Reshaping a nanobody against a thioredoxin domain-containing protein

The surface this nanobody covered was formed by two helical stretches and their neighbouring loops, with hydrophobic side chains lying beside acidic and basic ones. It belongs to the target, a thioredoxin domain-containing protein from Paenibacillaceae, shown here possibly as a single domain. All structures and binding effects below were inferred by computation, and none was observed experimentally.

Target sequence: MPLKEITEQELLQSLDSNQERQAVLFFTPMCGTCQVGERMLEVVEATGRSVPLYKLNINYAPKLREQWRIESVPGVAVMQGGELLHKEYAMRSVDHLFEYLREDKLYPV

Starting nanobody: QVQLVESGGGLVQVGGSLRLSCVVSGSFDSYVLIGWYRQAPGKRREMVADISWGGYLYYAGSVKGRFTISRDNAKKTSYLQMNNVKPEDTGVYYCRLVLDAVYWGQGTQVTVSS

This is the structural model for those sequences.
């Protein structure tokens, strides 16, 4: 299944109303490394053991880009409510991505 | 080429035990998850148990306390120990590996008889 694309406004509304962890892939169209990263995340989603995964076109996400200092694409942000828990730019492998995206990951502090 | 071969299925009486094995062939150093799914006739395939490379265990609520997943990473083998089986455990049991994609075995039939 392709990752569900959301808008910045949809995500901001979700952060206000949803206290469960979720993750977003920041991408741009015509970005080959973003396409590779998305394919890896599709495998992570297919495990059935990850937090909800979405993708967001960074060109239309100026608030979160600035707030979370999203400096590169592809970039994966893990969040709970309005709090950024982890930011990852290295799309090394599916098992590497799964380690911080699994639903039972403990984020200390 | 990654291939998964299940074995150990068969007929088992209610309350009995059965051990399933899944041998994975192919060249890889690690994986995301290895586990077991099952499908009863007319029903959707459902998760039974998973174990991550790091050793995190996941069980369906309906089998928790009765089934135990284990693995031998050196032999690229996963095991499902099924104890105190019930009629609702009848189905085809599939090994699943998550690596760079999701891989499935051909399945092994488990039939629980009273």
């Amino acid at each position: 299944m392709p990752l569900k694309e959301i808008t910045e406004q949809e995500l901001l509304q979700s952060l206000d109303s949803n206290q469960e962890r979720q993750a977003v892939l920041f991408f741009t169209p015509m970005c080959g490394t973003c396409q590779v990263g998305e394919r890896m995340l599709e495998v992570v989603e297919a495990t059935g053991r990850s937090v909800p995964l979405y993708k967001l076109n960074i060109n239309y996400a100026p608030k979160l880009r600035e707030q979370w200092r999203i400096e590169s694409v592809p970039g994966v942000a893990v969040m709970q409510g309005g709090e950024l828990l982890h930011k990852e730019y290295a799309m090394r492998s599916v098992d590497h991505l799964f380690e911080y995206l699994r639903e039972d990951k403990l984020y200390p502090v | 080429q990654v291939q998964l071969v299940e074995s150990g299925g068969g007929l088992v009486q209610v309350g009995g035990s059965l051990r399933l094995s899944c041998v994975v062939s192919g060249s890889f150093d690690s994986y995301v998850l290895i586990g077991w799914y099952r499908q009863a006739p007319g029903k959707r395939r459902e998760m039974v148990a998973d174990i991550s490379w790091g050793g995190y265990l996941y069980y369906a609520g309906s089998v928790k306390g009765r089934f135990t997943i284990s693995r031998d990473n050196a032999k690229k083998t996963s095991y499902l120990q099924m104890n105190n089986v019930k009629p609702e455990d009848t189905g085809v049991y599939y090994c699943r590996l998550v690596l760079d994609a999701v891989y499935w075995g051909q399945g092994t039939q488990v039939t629980v008889s009273s």

Residues are numbered sequentially along each chain, without an antibody numbering scheme. Each candidate was made from, and compared with, the template, meaning the best design up to that point.

The first candidate carried Y58S in CDR2, where the binder's Tyr58 lay against the target's Arg49 and Asp104 and hydrogen-bonded to the latter. The variant was a keeper, predicted to bind better, and became the template. Ser58 hydrogen-bonded to both residues. Elsewhere, the binder's Asp50 gained a salt bridge to Arg49, its Tyr56 met Asp104, and its Val102 met the target's Ala46. Removing the ring probably let the opposite charges approach.

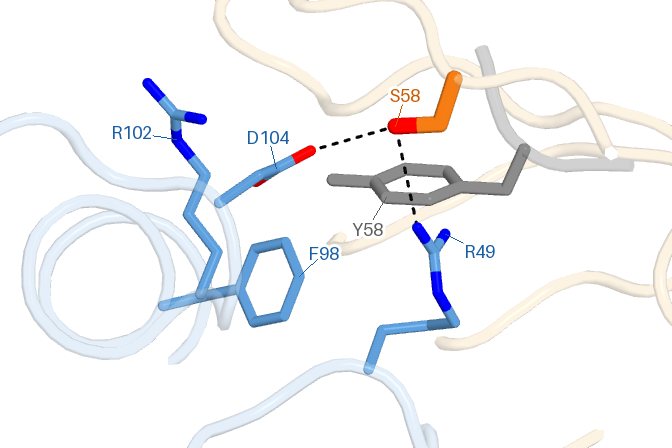
Y58S near the target's Arg49, Phe98, Arg102 and Asp104, with the old side chain gray, the new one orange and target residues blue. The close-ups each come from a single predicted structure, whose polar contacts are dashed; the text goes by what most predictions agree on, which may be fewer bonds.

Next came Y31K+G54F. The binder's Tyr31 in CDR1 and Gly54 in CDR2 only grazed the target's Asp95 and Glu99, respectively. In the calculations, the pair appeared to compromise binding severely. No reliable pose emerged, so neither change could be singled out.

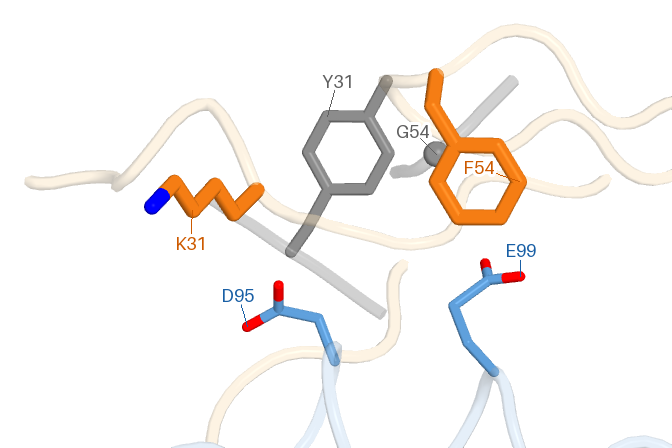
Y31K+G54F laid onto the earlier design's pose, beside the target's Asp95 and Glu99.

L99V shortened a CDR3 leucine that just brushed the target's Val43. The variant was expected to gain affinity and was carried forward. Valine made equally little contact, so the contacts did not explain the gain.

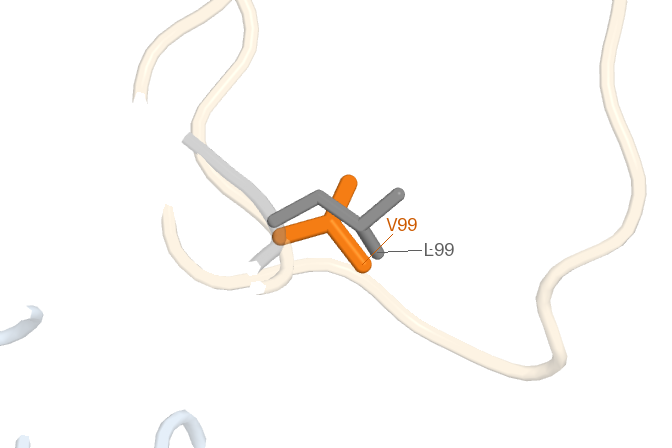
L99V, with no target residue close enough to be drawn.

S58Y put tyrosine back where the binder's serine hydrogen-bonded to the target's Arg49 and Asp104. This variant was dropped, with far weaker predicted binding. The ring regained its old contacts, and the binder's Tyr56 bonded to the target's Arg102. However, the Asp50 salt bridge vanished, as did contacts from the binder's Ser52 to the target's Phe98 and Glu99. Bulk here seemed to cost the neighbours their interactions.

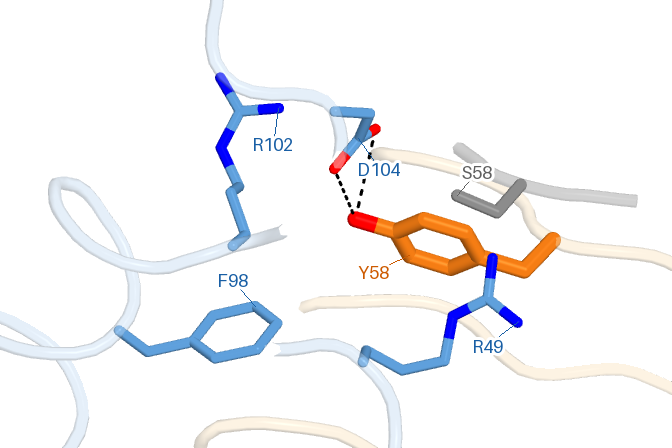
S58Y beside the target's Arg49, Phe98, Arg102 and Asp104.

V98Y replaced a CDR3 valine resting on the target's Thr47. The modelling suggested that it badly compromised binding. The complex could not be placed with confidence, and the ring may have been too large for the site.

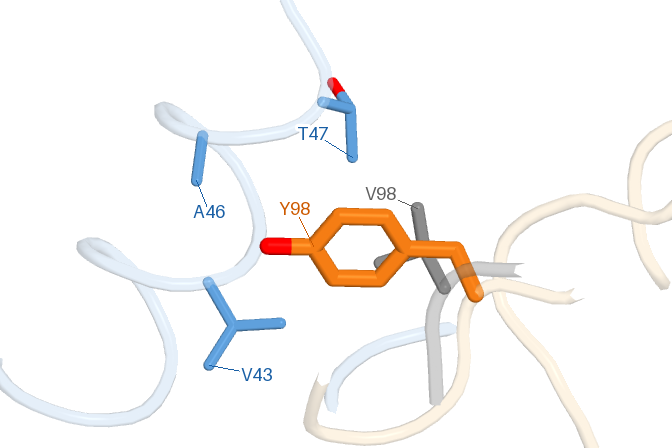
V98Y near the target's Val43, Ala46 and Thr47.

G54R+Y56S altered two CDR2 residues: Gly54, at the fringe of the target's Glu99, and Tyr56, which lay against its Arg102 and Asp104. The variant was predicted to gain affinity and became the template. Arg54 formed a salt bridge with the target's Asp95 and leaned on His96 and Glu99. Ser56 hydrogen-bonded to Glu99 and Arg102, still touching the latter closely, while the binder's Ser30 lost its bond to Asp95. A positive charge plausibly suited this acidic helix face, though the gain belonged to the pair.

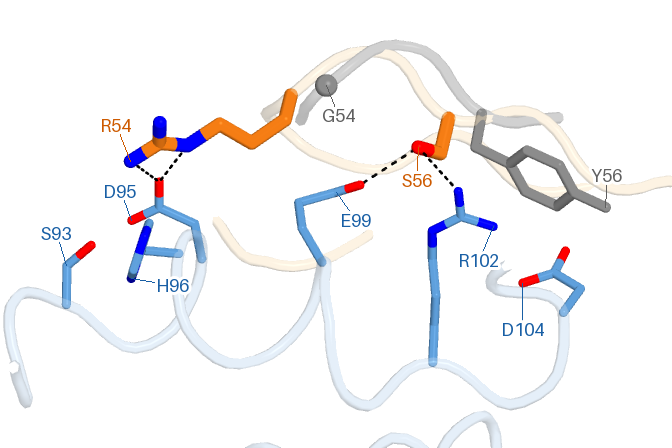
G54R+Y56S among the target's Ser93, Asp95, His96, Glu99, Arg102 and Asp104.

R54S then removed the binder arginine that paired with Asp95 and touched His96 and Glu99. The variant was computed to bind worse and was set aside. Ser54 bonded to Glu99 and Ser30 recovered its bond to Asp95, but Ser52 lost its packing on Phe98, and Ser56 lost its Glu99 bond and Arg102 packing. Arginine's charge and reach therefore seemed to matter in their own right.

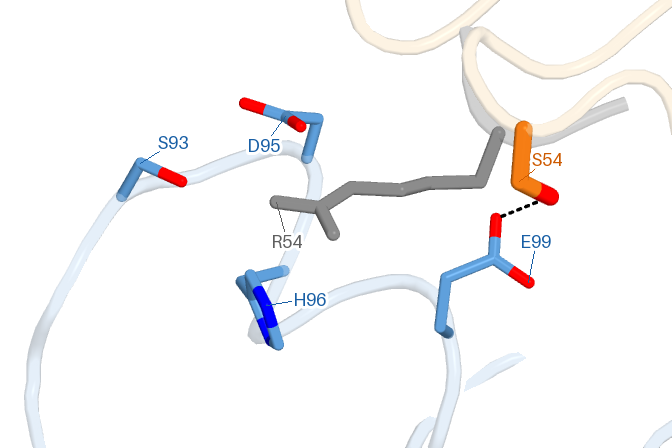
R54S beside the target's Ser93, Asp95, His96 and Glu99.

R96M changed a CDR3 arginine that lay against the target's Thr47 and hydrogen-bonded to the backbone of Ala46 and Thr47. By the calculations, it appeared to weaken binding. Methionine held no lasting target contact, presumably because it cannot donate hydrogen bonds to backbone carbonyls.

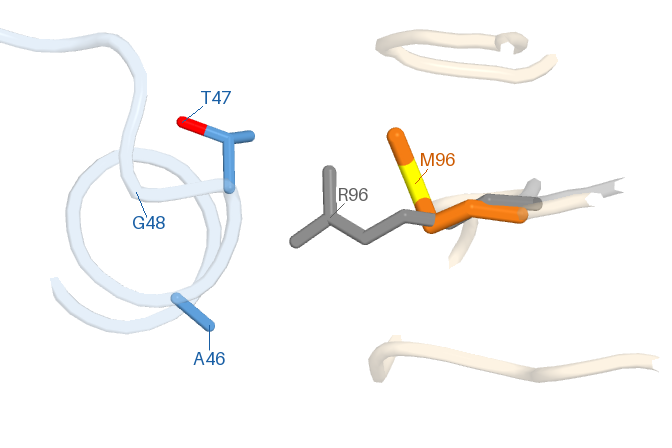
R96M near the target's Ala46, Thr47 and Gly48.

In L33W+S56H, the original CDR1 leucine sat against the target's Arg49 and Phe98, and the CDR2 serine bonded to Glu99 and Arg102. The variant was expected to lose much of its affinity. It had no dependable pose; either larger side chain might have crowded the interface.

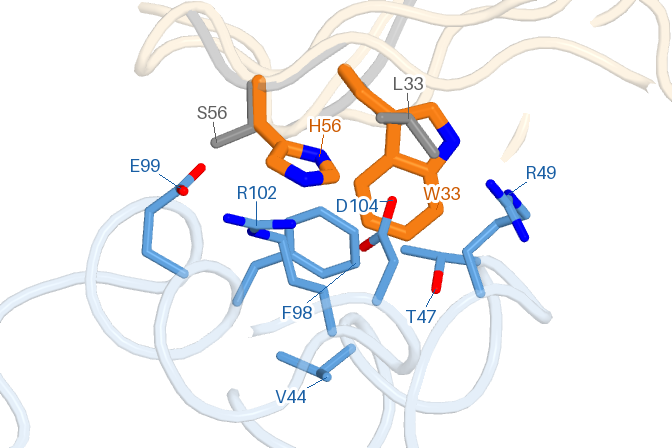
L33W+S56H laid onto the earlier design's pose, with the target's Val44, Thr47, Arg49, Phe98, Glu99, Arg102 and Asp104.

Y31R+L33Q changed CDR1 at Tyr31, which skimmed the target's Asp95, and at Leu33, which nestled against Arg49 and Phe98. The variant was discarded, predicted to bind far worse. Its placement was uncertain. A polar amide may have suited Phe98 poorly, but losing Tyr31 could also have been responsible.

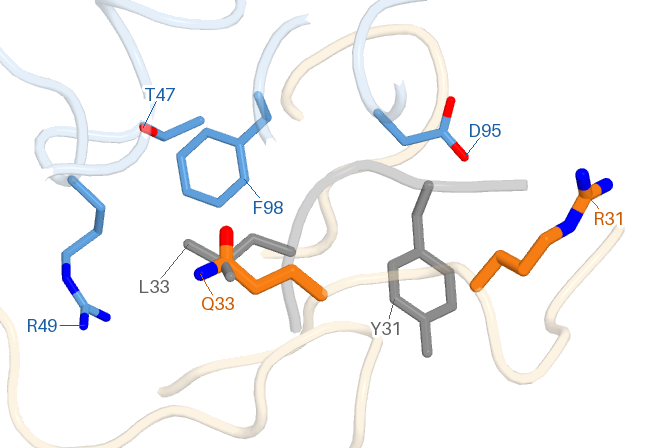
Y31R+L33Q near the target's Thr47, Arg49, Asp95 and Phe98.

L33G, on its own, removed the binder side chain touching Arg49 and Phe98. In the modelling, it appeared to damage binding heavily. No trustworthy pose remained, suggesting that leucine's hydrophobic bulk was needed, although glycine may also have loosened the binder's backbone.

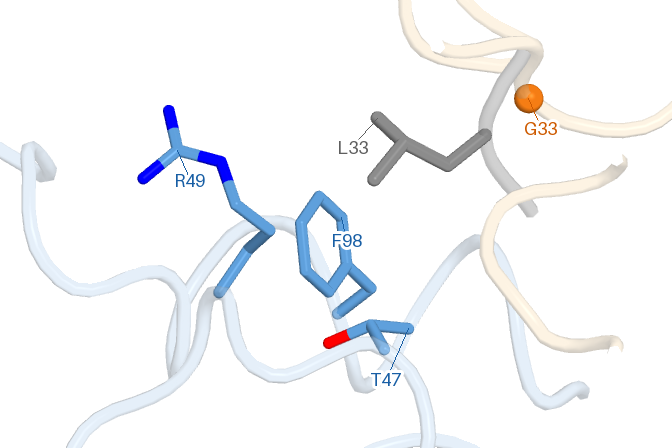
L33G laid onto the earlier design's pose, beside the target's Thr47, Arg49 and Phe98.

L33I+L57I swapped the same leucine and a CDR2 leucine that scarcely reached the target's Asp104. The variant was expected to keep roughly the template's affinity and was not adopted. Ile33 retained Arg49 and Phe98 and added Thr47, while Ile57 stayed peripheral. Similar size and hydrophobicity probably preserved the fit.

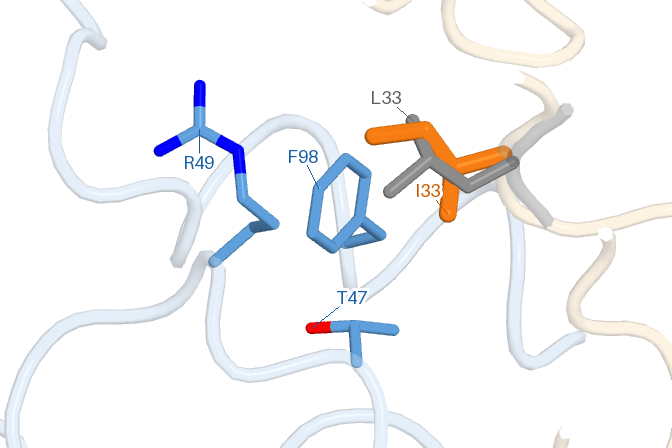
L33I beside the target's Thr47, Arg49 and Phe98.

S30T added a methyl group to a CDR1 serine that by then only brushed the target's Asp95. The variant showed essentially no predicted gain or loss, and the template stood. Thr30 hydrogen-bonded to Asp95, but an extra bond may be worth little when it merely replaces one to water.

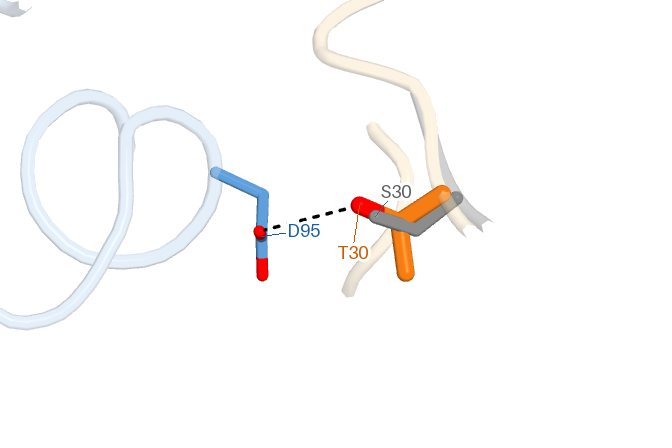
S30T beside the target's Asp95.

V98Y came up again, now on the template containing Arg54 and Ser56, with the binder's Val98 still against the target's Thr47. The calculations indicated sharply compromised binding. This time there was a pose, with tyrosine covering the target's Val43, Ala46 and Thr47. The binder's Val32 shifted from the target's Val94 to Thr47, and its Arg96 lost the Ala46 bond and Thr47 packing. The ring apparently bought its contacts by displacing more useful ones.

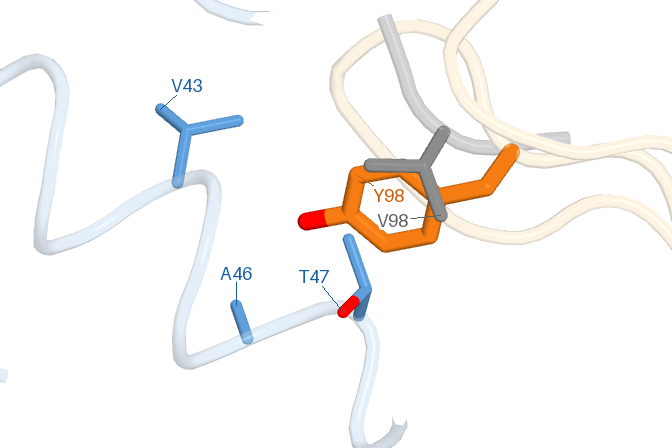
V98Y with the target's Val43, Ala46 and Thr47.

V99Y placed the same ring one position along CDR3, where valine hardly met the target's Val43. The variant was predicted to retain about the same affinity and was not taken forward. Tyrosine also stayed at the margin, where there was presumably room for it.

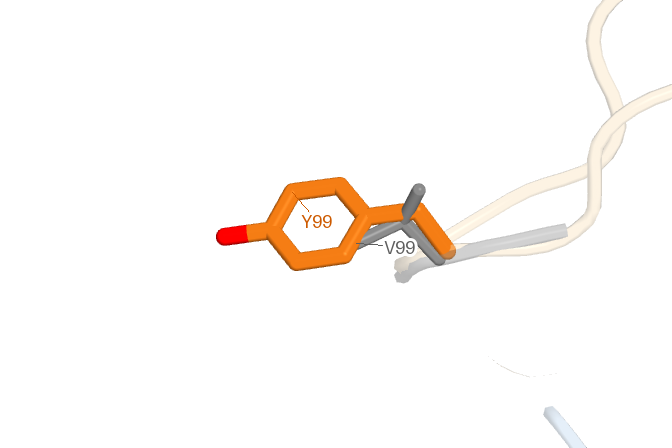
V99Y, with no target residue near enough to show.

S58I+R96L replaced the binder's Ser58, bonded to the target's Arg49, and its Arg96, bonded to the backbone of Ala46 and Thr47. The variant was rejected, with much poorer computed binding. No convincing pose was found. Both changes removed hydrogen-bonding groups, but their shares of the loss could not be separated.

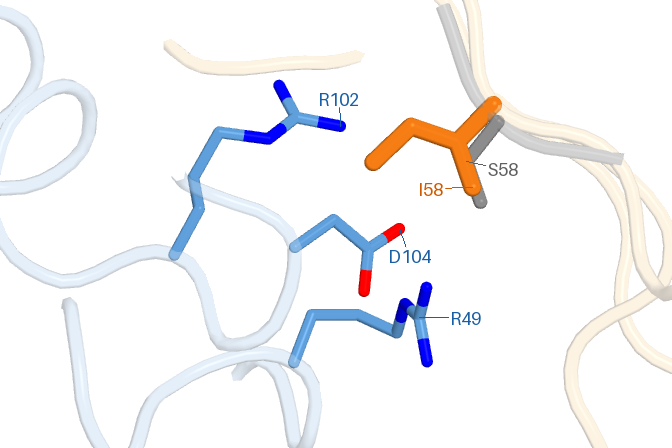
S58I near the target's Arg49, Arg102 and Asp104.

W53S shrank a CDR2 tryptophan lying against the target's Asp95. According to the modelling, it appeared to impair binding, and the template was kept. Serine hydrogen-bonded to Asp95, which apparently did not make up for the broad surface of the indole ring.

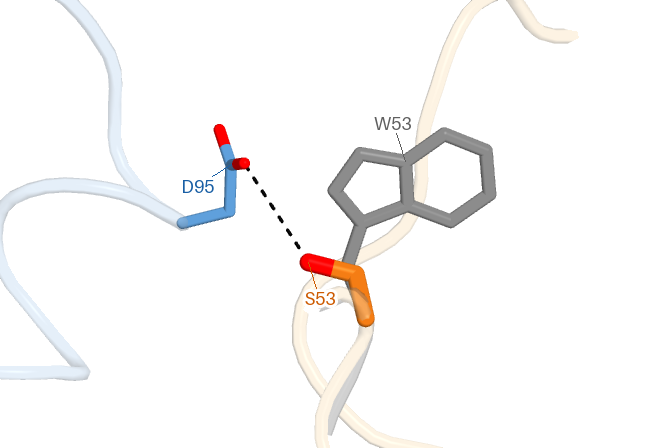
W53S beside the target's Asp95.

The best design overall carried G54R+Y56S+Y58S+L99V. It was predicted to bind far better than the starting nanobody, and its interface was modelled with confidence.

Final nanobody: QVQLVESGGGLVQVGGSLRLSCVVSGSFDSYVLIGWYRQAPGKRREMVADISWRGSLSYAGSVKGRFTISRDNAKKTSYLQMNNVKPEDTGVYYCRLVVDAVYWGQGTQVTVSS

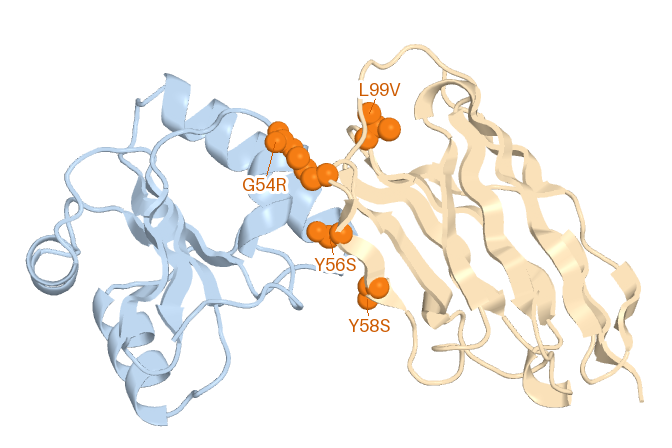
The whole final complex, with the target pale blue, the binder pale orange and side chains that differ from the start as orange spheres.

The predictions favored a hydrophobic centre with polar partners around it. The binder's Val32 and Leu33 covered the target's Phe98, and position 33 seemed to need a medium-sized aliphatic side chain. Along the acidic helix face, the preferred binder residues were Trp53 against Asp95 and Arg54 pairing with it, supported by Ser52 and Ser56 bonding to Glu99. At the target's Arg49, a small polar Ser58 was favored, apparently leaving room for the binder's Asp50. At the target's Ala46 and Thr47, the models preferred Arg96 for backbone hydrogen bonds, beside a compact Val98.

The predictions argued against tyrosine at binder positions 58 and 98, glycine at 33, serine at 53 or 54, and giving up the hydrogen-bond donors at 96. A new contact was not enough for a predicted gain, especially when it cost neighbouring residues theirs.